# A nanobody against a polar helical surface of an ABM domain

A polar protein surface is hard to recognize because water already satisfies it, and a binder must replace each hydrogen bond it displaces. This site, on an ABM domain-containing protein from Mycoplasmatota, spread hydroxyls, amides and carboxylates over helices and loops, with a few hydrophobic side chains among them.

Target sequence: MYVTTRVLKMEKGHKDSFITRFNQPFVLQSFDGFVKREVLIDERNKSYDLYRISVYFESRQAYINWEGSETHKAMHQNPNGHKKEMPGLIEASRETFHELVTLYKNE

Starting nanobody: QVQLQESGGGLVQAGGSLRLSCAASGSIERVNGMGWYRQAPGKQRELVAHSLIGGSTIYADSVKGRFTISRDNAKNTVYLQMNSLKPEDTAVYYCNAIVRDTSGRTGEYWGQGTQVTVSS

Here is the predicted structure of the unmutated complex.
Amino acid sequence: MYVTTRVLKMEKGHKDSFITRFNQPFVLQSFDGFVKREVLIDERNKSYDLYRISVYFESRQAYINWEGSETHKAMHQNPNGHKKEMPGLIEASRETFHELVTLYKNE
Amino acid sequence: QVQLQESGGGLVQAGGSLRLSCAASGSIERVNGMGWYRQAPGKQRELVAHSLIGGSTIYADSVKGRFTISRDNAKNTVYLQMNSLKPEDTAVYYCNAIVRDTSGRTGEYWGQGTQVTVSS
């Protein structure tokens, strides 16, 4: 699997808006090779919350097909929720990984 | 190898209704998703509604409760029923489809666009 992650450091108080936003269906679900989107939070710091938004693709080619789509490009042309336009955003970065090993409960 | 044909645009008074249709044809194994975007002059193209693989639907907040997307999978056709139209709905409406072709490749396809004009 090919995994792209956005890491967001956010001011406190945005958790409910993230839950609402990332529970919505989105067009990427119709692209072949999309596996899942996962949003994780770490609330332990007193001053901020740390989010990891990971999108899992079956292959790097599936990610490239999505990244090159007109739908994805249109999202960047007027980006409400881009790192610099997102209210409460302190810091953003990106990570990319290939899955090396996964063990499931009944494997 | 896949083409989209839109129809149903036109001029309508504010408060009126239109129904857009878009049919996909060509070398299609499966239509994963179909939907509509719009672009007003001087603005960026925006999502209006989309019918996703698995049956989920998306609506832009500005059209919720007024527009209804539906799909006839047997005809590879998507419809947009647009009610209570407002002047701010004036735009070129583009059909969008995400299609797995008969070679097993998935691609994104766009129609030529249909003008919707809502007069006050």

Numbering is sequential along each chain and follows no antibody scheme. All structures and changes in binding described here were computed, and none was measured. A script chose the mutations, and each variant was built on and compared with the current lead.

## N96->M/E108->D

In the nanobody's CDR3, N96 grazed target T71, while E108 lay against E70 and hydrogen-bonded to T71 and the backbone of both residues. The pair was predicted to strengthen binding and became the current lead.

D108 kept those bonds and added packing on target F31 and S69, while M96 brushed V27 and T71. Elsewhere, binder L47 gained contact with V27 and H50 a bond to S30, though L52 and I53 lost contacts. The shorter acid may have fitted more snugly, but neither mutation was tested alone.

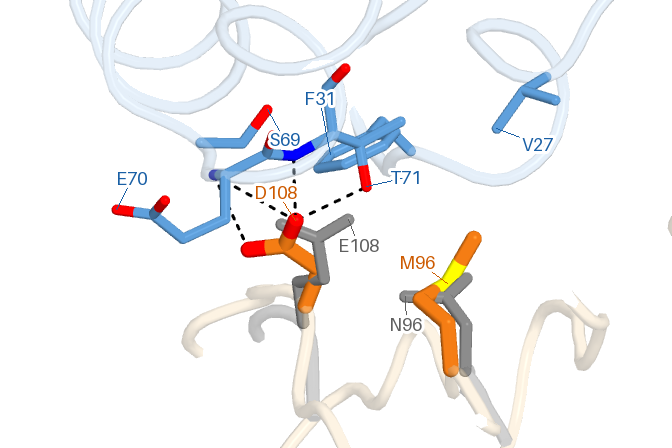
E108->D and N96->M near target V27, F31 and S69 to T71, with old side chains gray, new ones orange and target residues blue. Here and below, any dashes link polar atoms that lie close in one sampled model; a bond that most other predictions lack is treated as absent in the text.

## G33->Y/R100->H

Binder G33, in CDR1, only skimmed target S30, and R100, in CDR3, formed a salt bridge with target D32. Predicted affinity fell sharply, and no reliable binding mode emerged. Tyrosine may have been too large for the glycine's place, and mostly neutral histidine offered little charge to the aspartate.

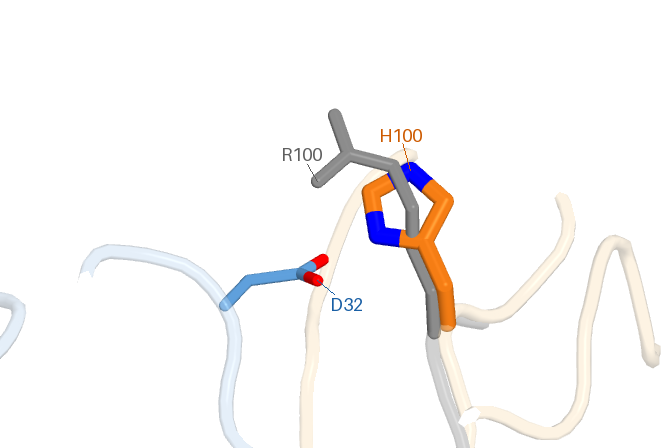
R100->H near target D32, with the variant laid onto the earlier design's pose.

## R100->T/G107->S

R100 paired with target D32, whereas G107, further along CDR3, had no lasting contact. This variant was a poorer predicted binder. T100 still hydrogen-bonded to D32, S107 stayed free of the target, and framework Q44 gained contact with target N78. Losing a positive charge near the acid was a plausible cost.

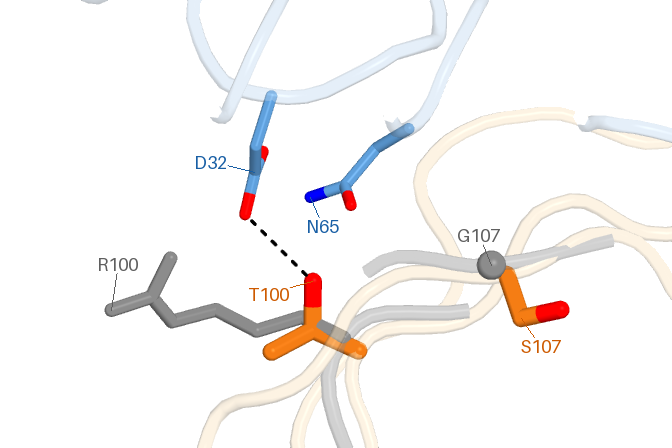
R100->T and G107->S with target D32 and N65.

## G33->R/L52->F

G33 lay just within reach of target S30, and L52, in CDR2, rested on Q29. The mutations were predicted to weaken binding greatly. The complex could not be placed with confidence, perhaps because both added bulk along the same target helix.

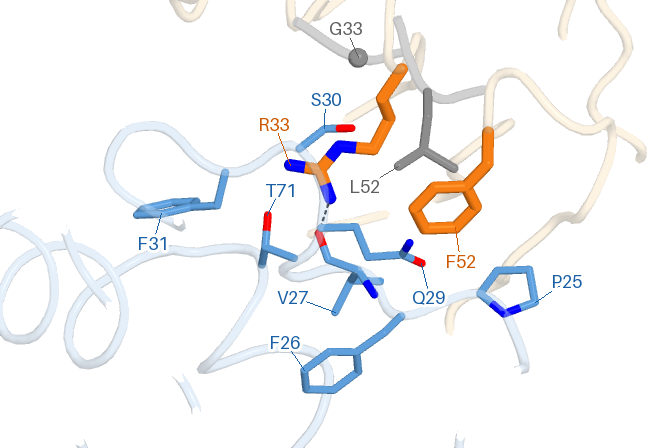
L52->F and G33->R beside target V27, Q29, S30 and F31.

## T57->M/I98->H

T57 of CDR2 brushed target P25, and I98 of CDR3 packed against S30 and F31. The result was a much poorer predicted binder with no dependable orientation. Histidine changed the shape and polarity of a hydrophobic contact, but the methionine could also have been responsible.

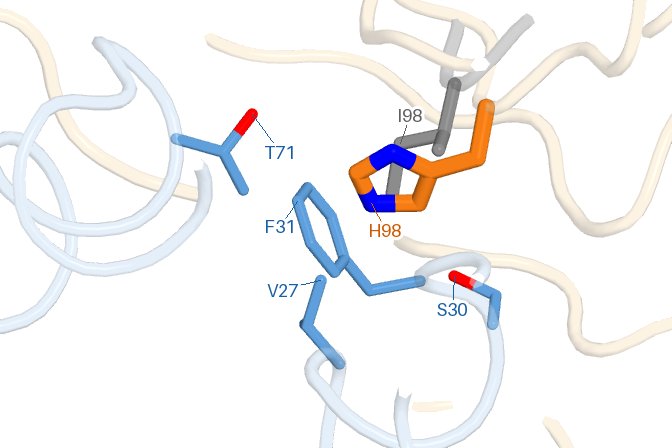
I98->H among target V27, S30, F31 and T71.

## L52->Y/D108->E

L52 leaned on target Q29, while D108 bonded to the backbone of E70 and T71. Predicted affinity dropped steeply, leaving no trustworthy model of the complex. Glutamate had been accommodated at 108 in the starting design, so suspicion fell more on the large ring at 52.

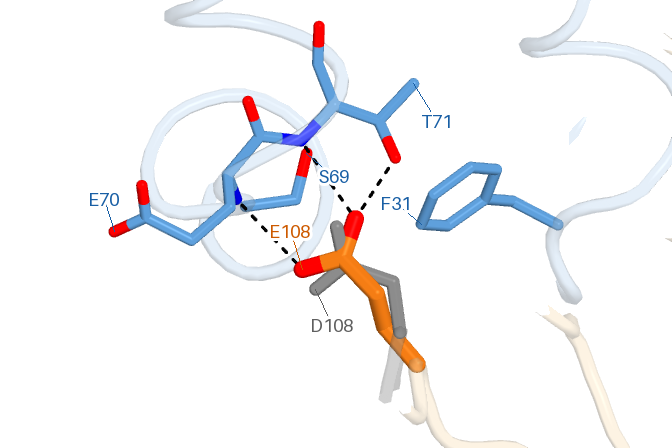
D108->E beside target F31, S69, E70 and T71.

## N32->H/D108->Y

The nanobody's N32, in CDR1, hydrogen-bonded to target D32 and the backbone of S30, and D108 held E70 and T71. Replacing both was predicted to weaken binding.

H32 merely grazed S30. Y108 packed on F31 and bonded to the backbone of D32, but gave up the E70 and T71 bonds. Binder R30 and R100 also lost their salt bridges, and new contacts from framework Y37 to target T71 and A74 apparently did not compensate.

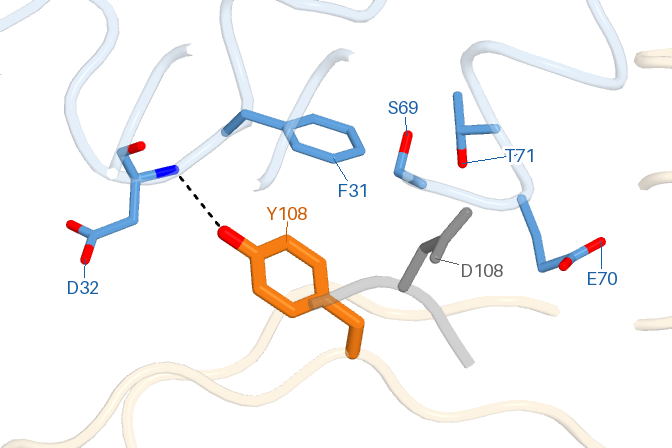
D108->Y with target F31, D32, S69, E70 and T71.

## I98->N/G107->E

I98 covered target S30 and F31, while G107 made no steady contact. Predicted affinity fell a long way, and the binding mode became uncertain. Asparagine offered less nonpolar surface to the phenylalanine, and glutamate added negative charge to a loop facing target D32. Either could have contributed.

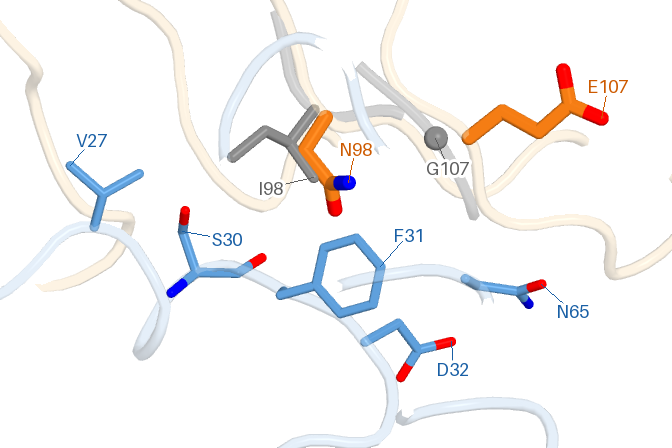
I98->N and G107->E near target S30, F31, D32 and N65.

## R100->L/D108->N

Both old residues made polar contacts, R100 with target D32 and D108 with E70 and T71. The variant was a far poorer predicted binder, without a credible pose. Leucine could not pair with an acid, and asparagine, though similar to aspartate in size, was probably a weaker acceptor for backbone NH groups.

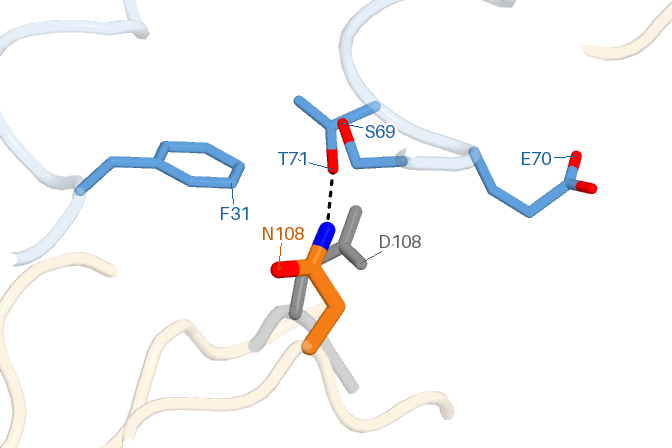
D108->N beside target F31, S69, E70 and T71.

## L52->V/I98->L

L52 packed on target Q29, and I98 on S30 and F31. These substitutions were predicted to weaken binding severely, and no well-defined complex resulted. Both preserved hydrophobicity, which suggested that length or branching mattered at one or both positions.

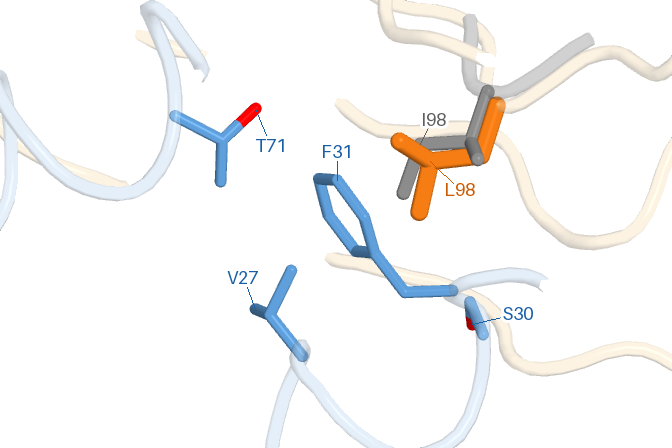
I98->L among target V27, S30, F31 and T71.

## I98->Y/T106->D

I98 sat against target S30 and F31, while T106, also in CDR3, touched and hydrogen-bonded to D32. Predicted affinity fell heavily, with no reliable placement of the nanobody. An aspartate at 106 would be expected to repel D32, and tyrosine may have crowded F31.

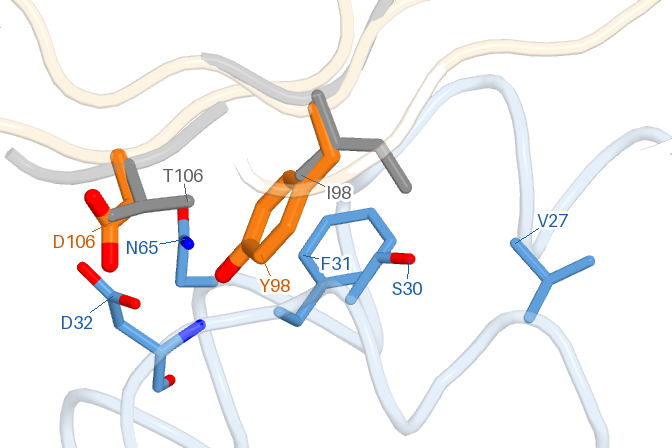
I98->Y and T106->D near target S30, F31 and D32, with the variant laid onto the earlier design's pose.

## G33->H/T106->L

G33 made glancing contact with target S30, and T106 bonded to D32. This was a much poorer predicted binder, and its orientation was unresolved. Leucine removed a hydroxyl partner for the acid, while histidine again put bulk where glycine may have been needed for clearance.

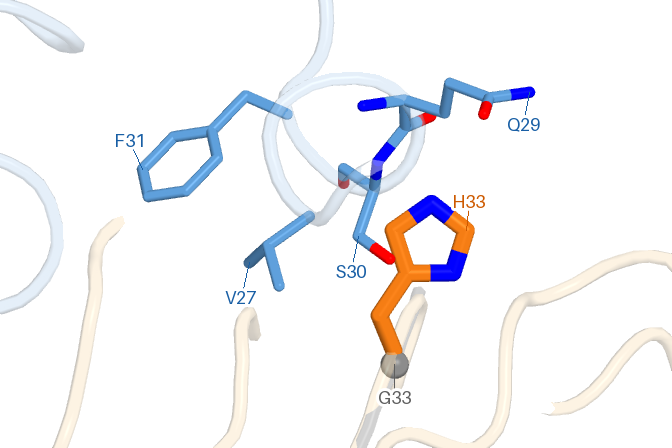
G33->H near target V27, Q29, S30 and F31, with the variant laid onto the earlier design's pose.

## N32->R/R100->K

Binder N32 bonded to target S30 and D32, and R100 formed a salt bridge with D32. Predicted affinity fell. R32 kept the bond to the S30 backbone and made its own bridge to D32, but binder R30 lost its bridge and K100 only grazed the acid. The new arginine seemed to displace an existing partner.

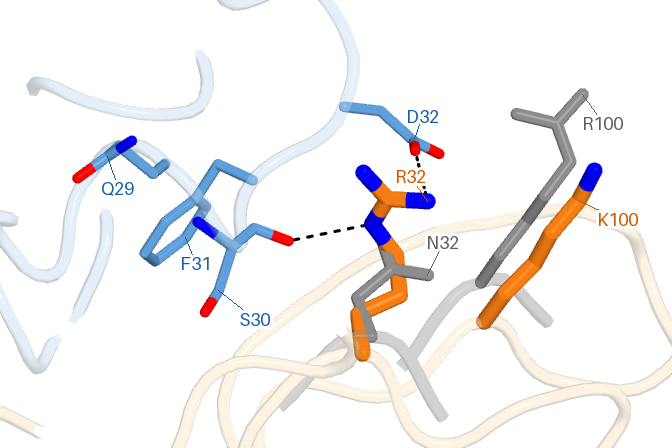
N32->R and R100->K with target Q29, S30, F31 and D32.

## L52->I/T106->S

L52 rested on target Q29, and T106 hydrogen-bonded to D32. The variant was a better predicted binder and became the current lead.

I52 and S106 kept those contacts, and binder S56 gained packing on target P25. Isoleucine preserved the volume at 52 and serine the hydroxyl at 106, so a subtle improvement in fit was plausible, though the contacts explained little.

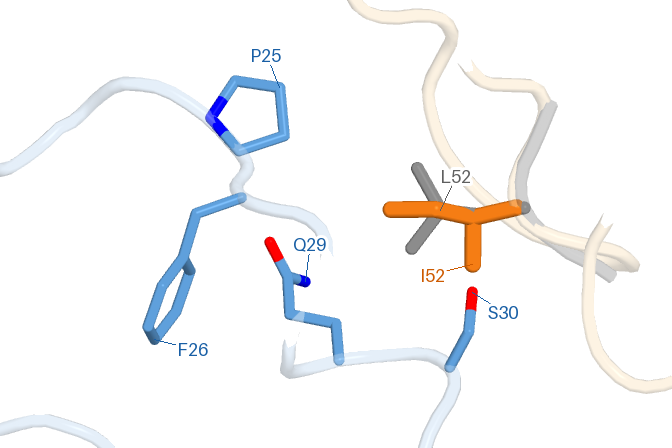
L52->I near target P25, F26, Q29 and S30.

## V99->I/R100->K

V99 in CDR3 had no persistent target contact, and its neighbor R100 paired with target D32. Predicted affinity rose, and both mutations were carried into the current lead.

I99 remained clear of the target, K100 only brushed D32, and D108 lost its packing on E70. The contacts did not explain the gain. They did suggest that this salt bridge was dispensable, and that N32->R had been the costlier part of the earlier lysine variant.

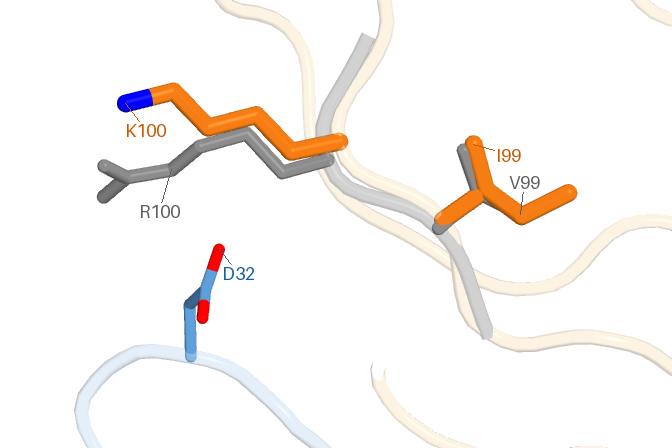
R100->K and V99->I with target D32.

## S106->R/D108->S

S106 hydrogen-bonded to target D32, while D108 packed on F31 and S69 and bonded to E70 and T71. The mutations were predicted to weaken binding drastically, and no convincing complex formed. Arginine may have been too long despite its complementary charge, and serine probably could not reproduce the carboxylate's bonds.

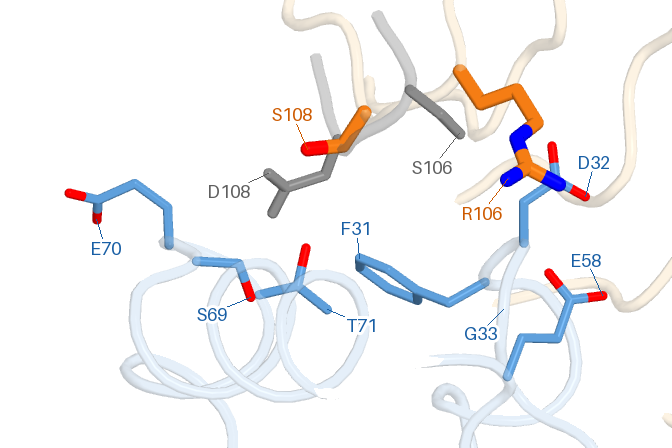
D108->S and S106->R near target F31, D32, E70 and T71.

## I52->L/S106->T

I52 touched target Q29 and S106 bonded to D32, and these mutations restored the starting residues. Predicted affinity fell. Both contacts survived and others appeared, including a backbone hydrogen bond between T106 and target N65. The contacts thus gave no reason for the decline, but it agreed with the earlier preference for the isoleucine and serine pair.

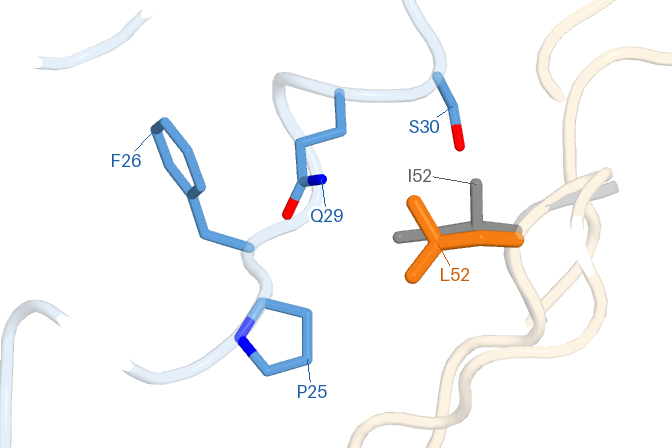
I52->L near target P25, F26, Q29 and S30.

## H50->F/I58->Y

In CDR2, H50 packed on target V27 and hydrogen-bonded to S30, while I58 covered P25, F26 and V27. The variant was a far poorer predicted binder.

F50 kept its packing but could not make the hydrogen bond, and Y58 only skimmed Q24 and P25. Binder M96 and I98 gained packing on V27, which apparently did not make up for these losses.

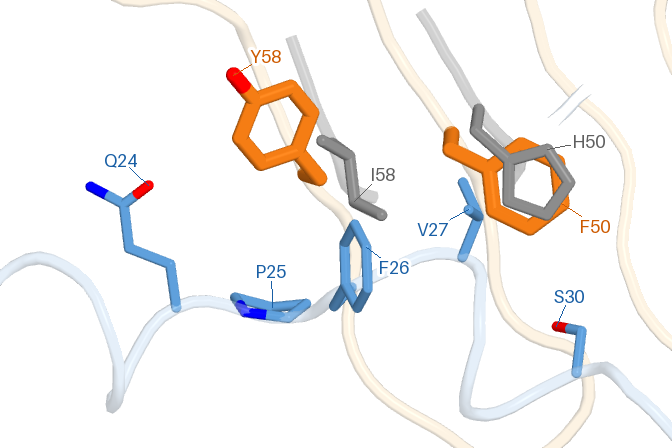
I58->Y and H50->F with target Q24, P25, F26, V27 and S30.

## N32->H/I98->H

Binder N32 bonded to target D32 and the S30 backbone, and I98 packed on S30 and F31. The two histidines were predicted to weaken binding.

H98 did fit here, keeping its packing and hydrogen-bonding to S30, T71 and the F31 backbone. However, H32 lost the S30 backbone bond, binder R30 lost its salt bridge, and D108 and W110 each lost some packing. The new polar bonds may not have repaid these losses and the cost of shedding water.

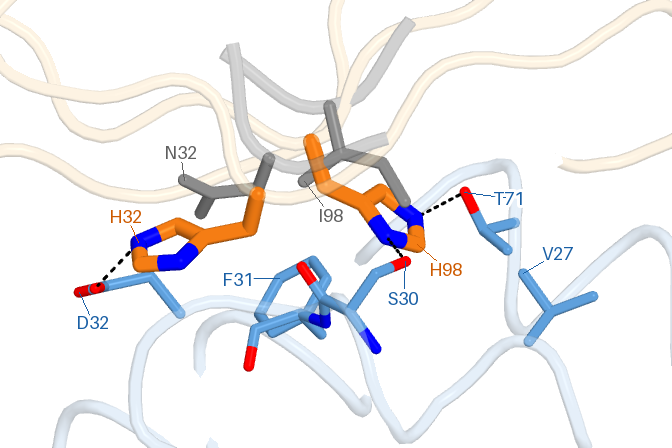
I98->H and N32->H among target V27, S30, F31, D32 and T71.

## The final design

The best design carried L52->I/N96->M/V99->I/R100->K/T106->S/E108->D. It was a far better predicted binder than the starting nanobody, although its interface was modelled with only moderate confidence.

Final sequence: QVQLQESGGGLVQAGGSLRLSCAASGSIERVNGMGWYRQAPGKQRELVAHSIIGGSTIYADSVKGRFTISRDNAKNTVYLQMNSLKPEDTAVYYCMAIIKDTSGRSGDYWGQGTQVTVSS

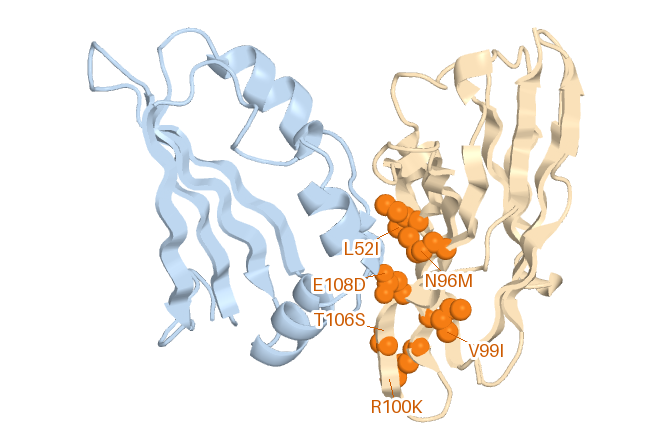
The final complex, with the target pale blue, the nanobody pale orange and side chains that differ from the start as orange spheres.

## What this target wants from a binder

The predictions favored aliphatic packing by binder I58 on target P25, F26 and V27, by I52 on Q29, and by I98 on S30 and F31. H50 supplied both packing on V27 and a hydrogen bond to S30. Framework L47, W110 and Q44 extended the interface over target V27, E70, T71 and Q77.

Among the polar positions, they favored a short acid at binder 108 for the backbone of target E70 and T71. Target D32 was best served by binder R30, N32 and a small hydroxyl at 106, with a basic residue nearby at 100. Every replacement of N32 coincided with loss of the R30 salt bridge.

The predictions disfavored bulky residues at binder 33, aromatic rings at 52 and 58, replacement of I98, and loss of the acid at 108 or the hydroxyl at 106. Because mutations came in pairs, these preferences remain inferences. Overall, the gains came from modest changes that kept the existing chemistry, and extra contacts alone did not ensure higher predicted affinity.